The target was a STAS/SEC14 domain-containing protein from Bacteroidia.

Target sequence: MKFKYKISPDLKLINEYYYGYFKWNDLINNTLSTRENSLFDETYNVIADFTQAKVILNIKDLDDYIEEYQKYSLIANKCAIIVSESYDTSMAMLFEIQVRIQNAKVFHSHEEACEWLEIDPVLITKE

Starting minibinder: DLEEIEAEIDSLGAELFSLKEEYENTSKSDREKRASLQSQIDEVVKQAREAYAIREEIIAELNQ

Predicted starting complex, target first:
């Protein structure tokens, strides 16, 4: 499994890239690791790109992950979750719906996520 | 079997995505339609959670 991220202060954006197989502990630890970066700002939006990842969560782990997500207030603004149109959509939709905060949304394309975040997708370098 | 439950999970996820999109595209003043969509979303969420629980049981049995 591999995690990369880029913080773009001019766009007020944190772009996260996930590769390979992940468990919910991996997601929490990776997200928390971005907070150690000197450019981190809790008011920035997030793009979480899972199009090259497979997230292996059981349903009980989802509830624990949502609780930790809310506890840390990991997103002060918007989080766009990009998934392939396959198996990962179901778990992502459960997260979006059950986190019960209007600041997370699932997308099947980077372009749609950028539109929701009001960012020109040409400005985002794809890893 | 595992393939069958995973296909059901994929279908429920597609349904959640579609229902959520329709909910967000429905005027906030149309309270009756938004309430109906919310009820449908709640039911599909319940079904998806049950399907994941079944999947976890199958995986546990395969690992024994």
């Amino acid at each position: 499994m591999k995690f990369k991220y880029k913080i773009s202060p001019d766009l007020k954006l944190i772009n996260e890239y996930y590769y390979g197989y992940f468990k919910w502990n991996d997601l929490i630890n990776n997200t928390l690791s971005t907070r150690e970066n000197s450019l981190f700002d809790e008011t920035y939006n997030v793009i979480a790109d899972f199009t090259q990842a497979k997230v292996i969560l059981n349903i009980k782990d989802l509830d624990d992950y949502i609780e930790e997500y809310q506890k840390y207030s990991l997103i002060a603004n918007k989080c766009a979750i990009i998934v392939s149109e396959s198996y990962d959509t179901s778990m992502a939709m459960l997260f979006e719906i059950q986190v019960r905060i209007q600041n997370a949304k699932v997308f099947h394309s980077h372009e749609e996520a950028c539109e929701w975040l009001e960012i020109d997708p040409v400005l985002i370098t794809k890893e | 079997d595992l393939e069958e439950i995973e296909a059901e999970i994929d279908s429920l996820g597609a349904e959640l995505f579609s229902l959520k999109e329709e909910y967000e595209n429905t005027s906030k003043s149309d309270r009756e339609k938004r309430a109906s969509l919310q009820s449908q979303i709640d039911e599909v969420v319940k079904q998806a959670r049950e399907a994941y629980a079944i999947r976890e049981e199958i995986i546990a049995e395969l690992n024994q």

All structures and changes in binding described here were computed predictions, and none was checked by experiment.

## Variant 1: Ala48 and Arg49

With the starting binder as the template, this variant had methionine in place of Ala48 and serine in place of Arg49. Ala48 had rested on the target's Leu94, while Arg49 had lain against Ile59 and Leu94, formed a salt bridge with Asp63 and hydrogen-bonded to Gln98.

It was a far poorer predicted binder and was dropped. No reliable pose emerged. Crowding by methionine or loss of the arginine contacts could each have been responsible.

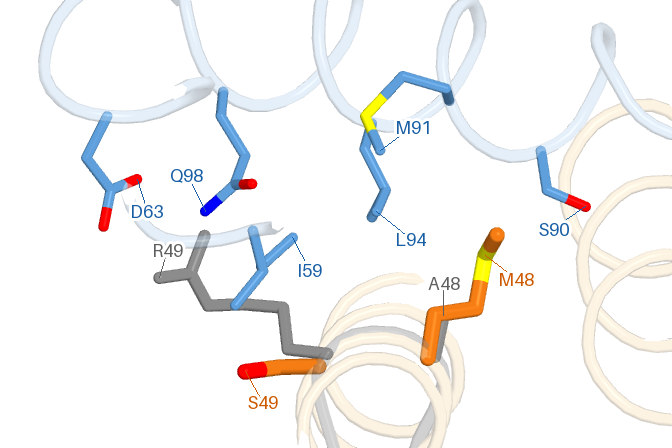
Methionine in place of Ala48 and serine in place of Arg49, laid onto the template's pose, with old side chains gray, new ones orange and target residues, including Ile59, Asp63, Leu94 and Gln98, blue. In every panel, a dashed line is a polar contact in that particular model; some don't hold up in repeat predictions, and the text doesn't count them.

## Variant 2: Lys20

Glycine went in place of Lys20, a residue of the binder's first helix that had packed against the target's Met93 and paired with Glu96.

The variant was predicted to bind much more weakly and could not be placed with confidence. Losing both packing and salt bridge was the likely cause, and glycine may also have loosened the helix.

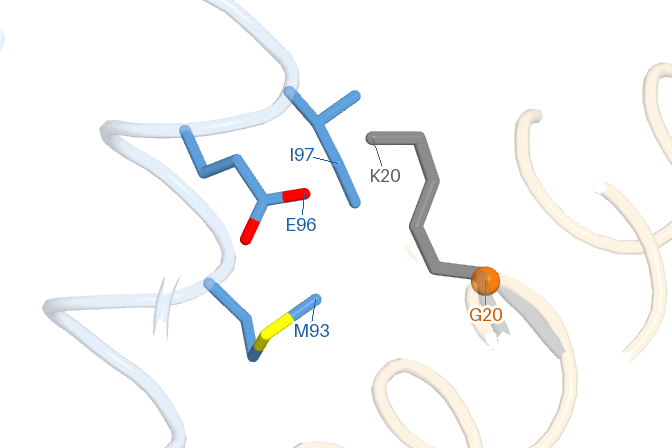
Glycine in place of Lys20, laid onto the template's pose beside target Met93, Glu96 and Ile97.

## Variant 3: Lys20

Tyrosine in place of Lys20 put an aromatic ring where the binder had met the target's Met93 and Glu96.

This replacement was expected to reduce affinity sharply, and it left the pose uncertain. Since neither glycine nor tyrosine served, the site probably favored lysine's slender hydrocarbon stem and positive tip.

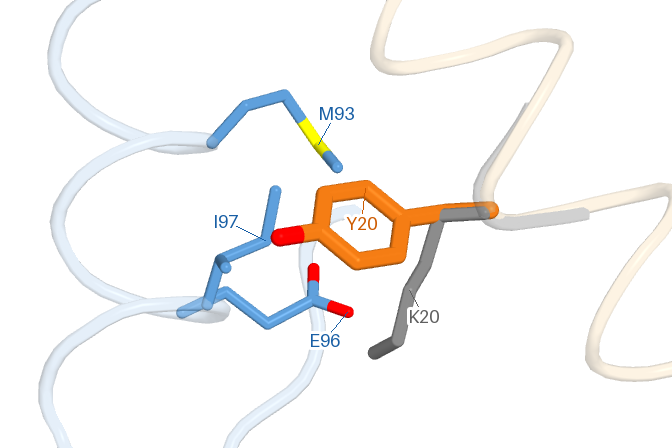
Tyrosine in place of Lys20, overlaid on the template's pose near target Met93, Glu96 and Ile97.

## Variant 4: Arg55

On its second helix, the binder received leucine in place of Arg55, which had hydrogen-bonded to the target's Tyr87.

Predicted binding was about the same, and the template kept arginine. Leucine packed against Tyr87, so a hydrophobic contact may have made up for the polar one.

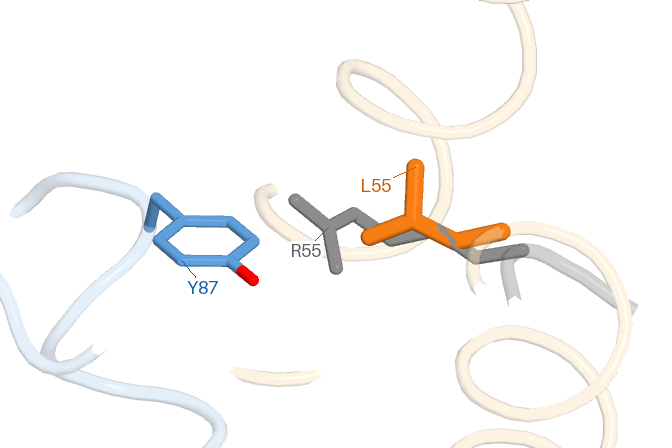
Leucine in place of Arg55, beside target Tyr87.

## Variant 5: Val45

Leucine in place of Val45 enlarged a side chain on the binder's second helix that had sat against the target's Leu94 and Ile97.

The result was a poorer predicted binder with no dependable pose. Both side chains are hydrophobic, so leucine's size or shape presumably fitted the patch less well.

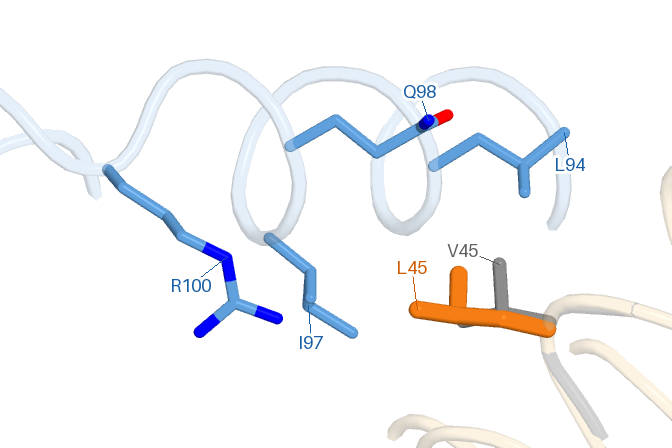
Leucine in place of Val45, with target Leu94, Ile97, Gln98 and Arg100.

## Variant 6: Glu21 and Glu24

The binder's first helix took arginine in place of Glu21 and aspartate in place of Glu24. Glu21 had made no lasting contact, whereas Glu24 had formed a salt bridge with the target's Lys105 while lying near the similarly charged Glu96.

This variant was predicted to bind more tightly and became the template. Arg21 lay against target Lys105, despite their shared charge, and hydrogen-bonded to the backbone of Val106. Asp24 stayed near target Glu96 without the salt bridge, and binder Lys20 gained packing with target Ile97. The new hold on the target's strand plausibly helped, though neither replacement was tested alone.

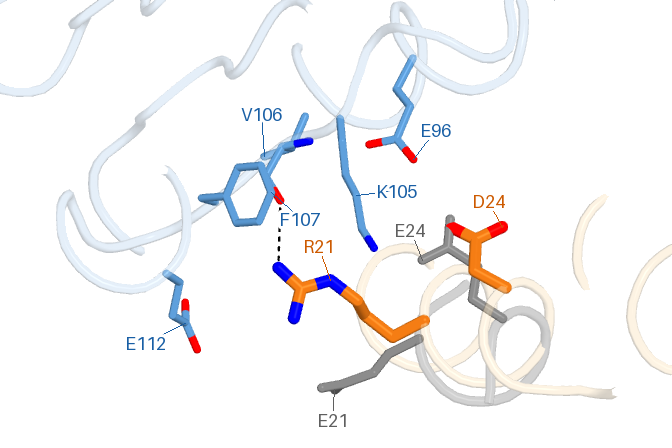
Arginine in place of Glu21 and aspartate in place of Glu24, with target Glu96, Lys105, Val106, Phe107 and Glu112.

## Variant 7: Arg49

Threonine stood in place of Arg49, the binder residue that had spanned the target's Ile59, Asp63, Leu94 and Gln98.

It made a much poorer predicted binder. Threonine only grazed Ile59, apparently too short to reach the other partners, and it had no charge to offer Asp63.

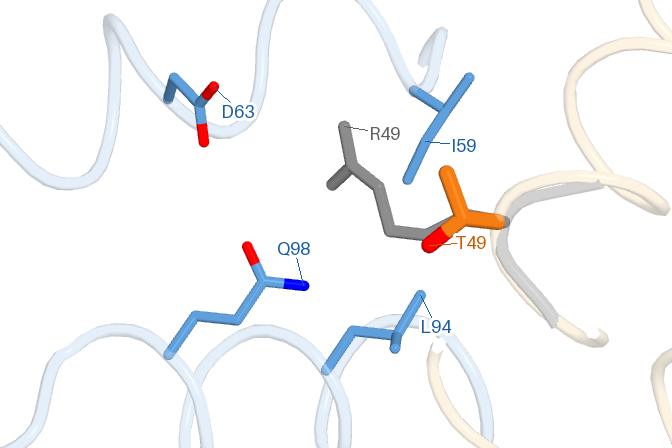
Threonine in place of Arg49, with target Ile59, Asp63, Leu94 and Gln98.

## Variant 8: Ile9

Methionine in place of Ile9 altered a residue on the binder's first helix that had leaned on the target's Tyr87.

The variant was predicted to bind more weakly. Methionine merely brushed target Ser90, and binder Tyr52 lost its packing against that serine. The stiffer, branched isoleucine may have supported this corner of the interface better.

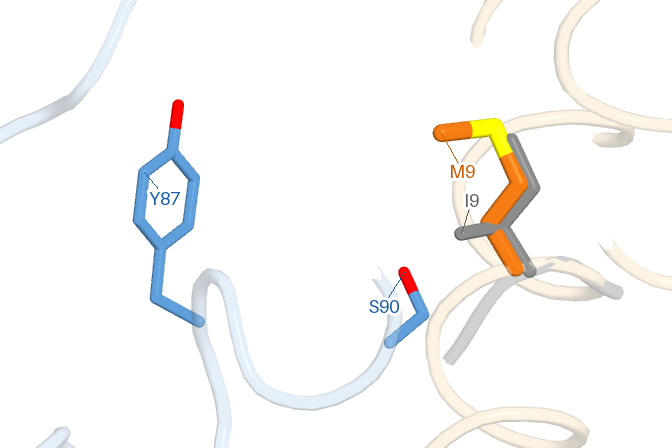
Methionine in place of Ile9, near target Tyr87 and Ser90.

## Variant 9: Tyr52

Phenylalanine in place of Tyr52 removed a hydroxyl from the binder's second helix. The tyrosine had nestled among the target's Ile59, Tyr87, Ser90, Met91 and Leu94 and hydrogen-bonded to the Met91 backbone.

Affinity was expected to stay about level, and the template kept tyrosine. Phenylalanine preserved the packing without that hydrogen bond, while the backbone of binder Gly13 gained one to target Ser90. The ring seemed to matter more than the hydroxyl.

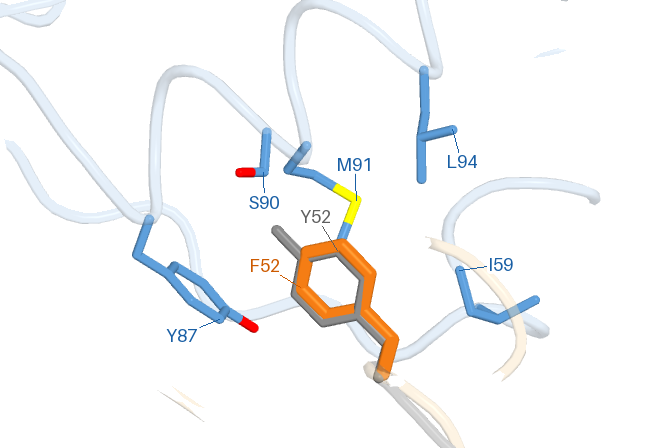
Phenylalanine in place of Tyr52, among target Ile59, Tyr87, Ser90, Met91 and Leu94.

## Variant 10: Gly13 and Asp24

Serine in place of Gly13 was combined with glutamate in place of Asp24, both on the binder's first helix. Gly13 had skimmed the target's Thr89, Ser90 and Met93, and Asp24 had sat near Glu96.

Together they were expected to reduce affinity greatly, and no trustworthy pose was found. Because the starting binder had accommodated Glu24, suspicion fell on serine crowding a close approach to the target, though its effect was not isolated.

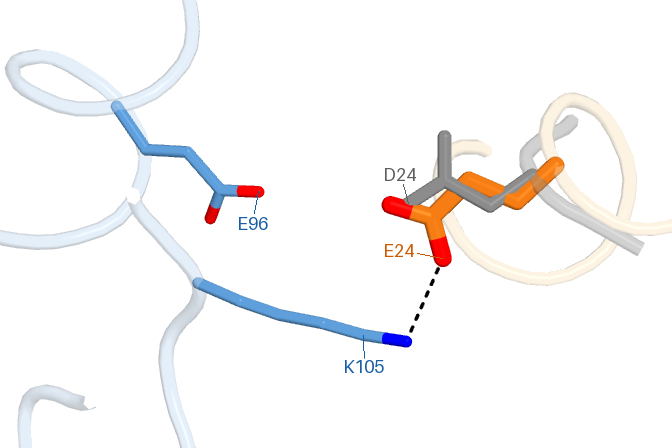
Glutamate in place of Asp24, with target Glu96 and Lys105.

## Variant 11: Gly13 and Arg21

Here the binder carried threonine in place of Gly13 and glutamate in place of Arg21. The glycine had lightly touched the target's Thr89, Ser90 and Met93, and the arginine had engaged Lys105 and the Val106 backbone.

This was a far poorer predicted binder, with an unresolved position on the target. Threonine may have lacked room, but loss of the arginine's strand contacts could also have contributed.

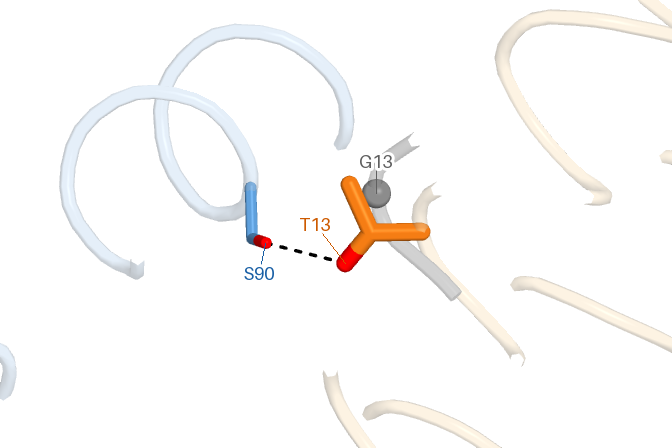
Threonine in place of Gly13, beside target Ser90.

## Variant 12: Asp10

Valine went in place of Asp10, which had hydrogen-bonded from the binder's first helix to the backbone of the target's Tyr87.

The replacement was expected to enhance affinity and was carried into the template. Valine packed against target Ser86 and Tyr87. Covering that surface without the cost of stripping water from a charge probably outweighed the lost hydrogen bond.

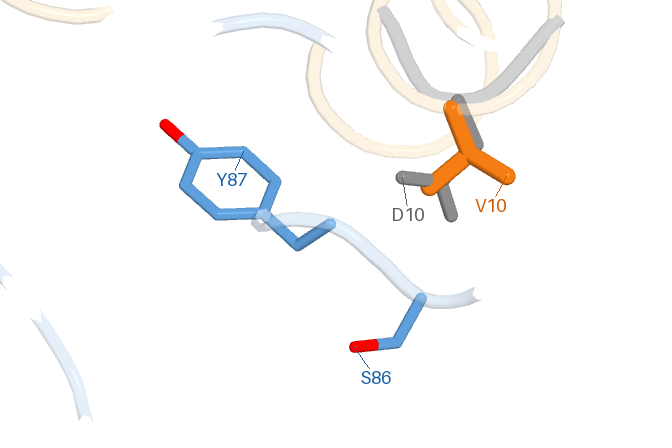
Valine in place of Asp10, with target Ser86 and Tyr87.

## Variant 13: Lys20

Tyrosine in place of Lys20 was tried on the template now bearing Val10, Arg21 and Asp24. Here the lysine had lain across the target's Met93 and Ile97 and formed a salt bridge with Glu96.

The variant was again predicted to bind far more weakly, with no convincing pose. The apparent preference for lysine's reach and charge had survived the changes around it.

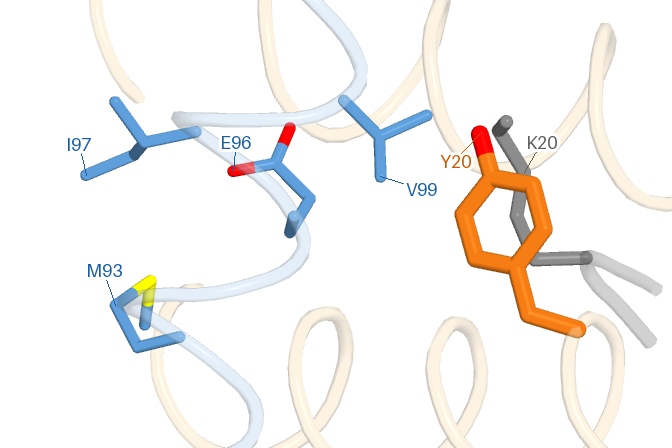
Tyrosine in place of Lys20, with target Met93, Glu96, Ile97 and Val99.

## Variant 14: Gly13 and Phe17

Threonine in place of Gly13 came with isoleucine in place of Phe17, a turn further along the binder's helix. Gly13 had just reached the target's Thr89, Ser90 and Met93, while Phe17 had packed among Thr89, Met93, Val106 and His108.

A much poorer predicted binder resulted, and it could not be positioned reliably. Added bulk at position 13, loss of the broad ring at 17, or both may have spoiled the fit.

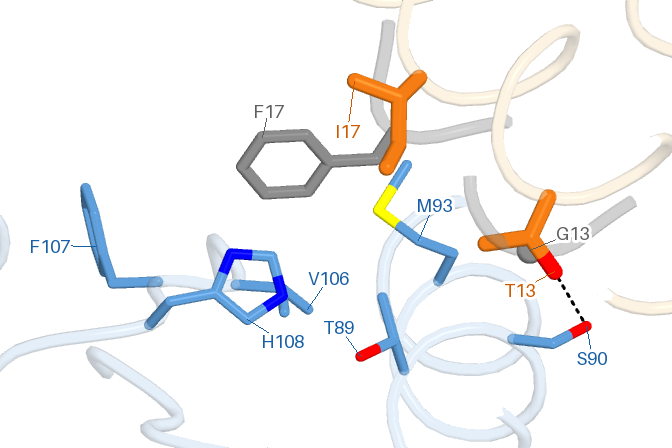
Threonine in place of Gly13 and isoleucine in place of Phe17, with target residues including Thr89, Ser90, Met93, Val106 and His108.

## Variant 15: Arg49

Serine in place of Arg49 now appeared alone. The binder's arginine had packed against the target's Ile59 and Leu94 and made polar contacts with Asp63 and Gln98.

The variant was predicted to bind much more weakly. It adopted a different pose, with serine scarcely reaching target Val99. Taken with the threonine result, this suggested that arginine's length and charge helped anchor the second helix.

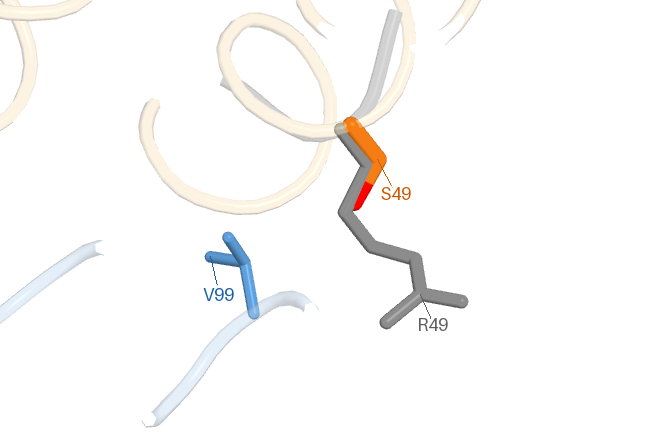
Serine in place of Arg49 near target Val99, with the template laid onto the new pose.

## Variant 16: Asp30

Glutamate in place of Asp30 lengthened a binder loop residue that had made no consistent contact with the target.

Predicted affinity was essentially unchanged, and the template kept aspartate. Glutamate likewise found no regular partner, and keeping the same charge outside the interface presumably disturbed little.

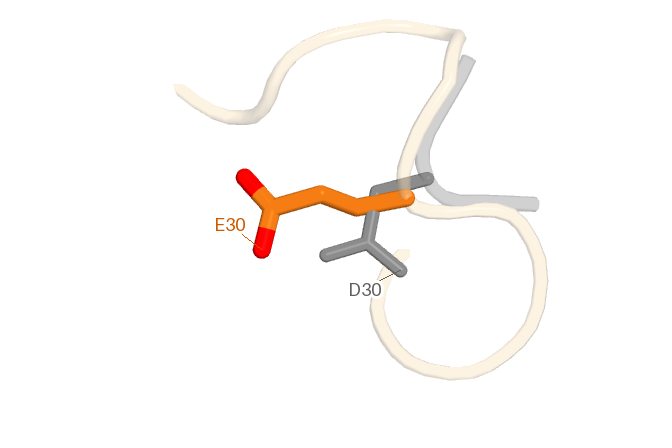
Glutamate in place of Asp30, with no target residue near enough to draw.

## Variant 17: Asp1

At the binder's amino terminus, glycine went in place of Asp1, which had had no stable partner on the target.

This variant was a better predicted binder, and the replacement was kept. Glycine did not engage the target either, so the contacts did not explain the gain.

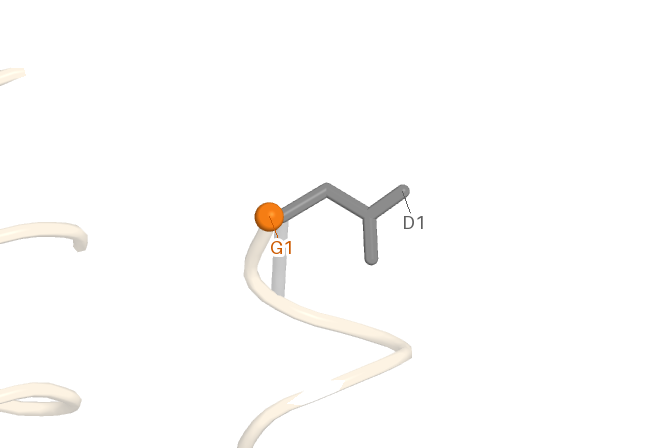
Glycine in place of Asp1, with no target residue close enough to show.

## The final design and the target's preferences

Variant 17 was the best overall and a far better predicted binder than the start. It carried glycine in place of Asp1, valine in place of Asp10, arginine in place of Glu21 and aspartate in place of Glu24.

Final sequence: GLEEIEAEIVSLGAELFSLKREYDNTSKSDREKRASLQSQIDEVVKQAREAYAIREEIIAELNQ

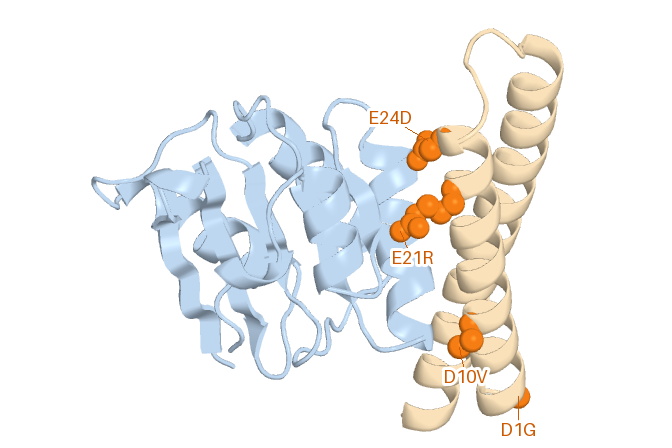
The whole final complex, with the target pale blue, the binder pale orange and side chains that differ from the start as orange spheres.

In the confidently modelled final complex, both binder helices covered the target's hydrophobic Met93, Leu94 and Ile97. The predictions favored retaining a closely fitted nonpolar face of binder Leu16, Phe17, Ile41, Val45 and Ala48, although only Val45 was varied alone. Beside it, either tyrosine or phenylalanine supplied the ring at position 52. Long, positive side chains that both packed and formed salt bridges were strongly preferred at binder Lys20, facing target Glu96, and binder Arg49, facing target Asp63.

At the edges, the predictions favored the binder's branched Ile9 and Val10 near target Ser86 and Tyr87, and its Arg21 together with Asp24. In the final model, Arg21 lay along the target strand from Lys105 to Phe107, and Asp24 formed a salt bridge with target Lys105. Glycine was preferred at the binder's terminus for no evident reason, while positions 55 and 30 tolerated the replacements tried.

The predictions argued against short polar residues at binder position 49, glycine or tyrosine at 20, leucine at 45 and methionine at 9. They also favored leaving Gly13 alone, with the caveat that larger residues there were only ever tried alongside another replacement.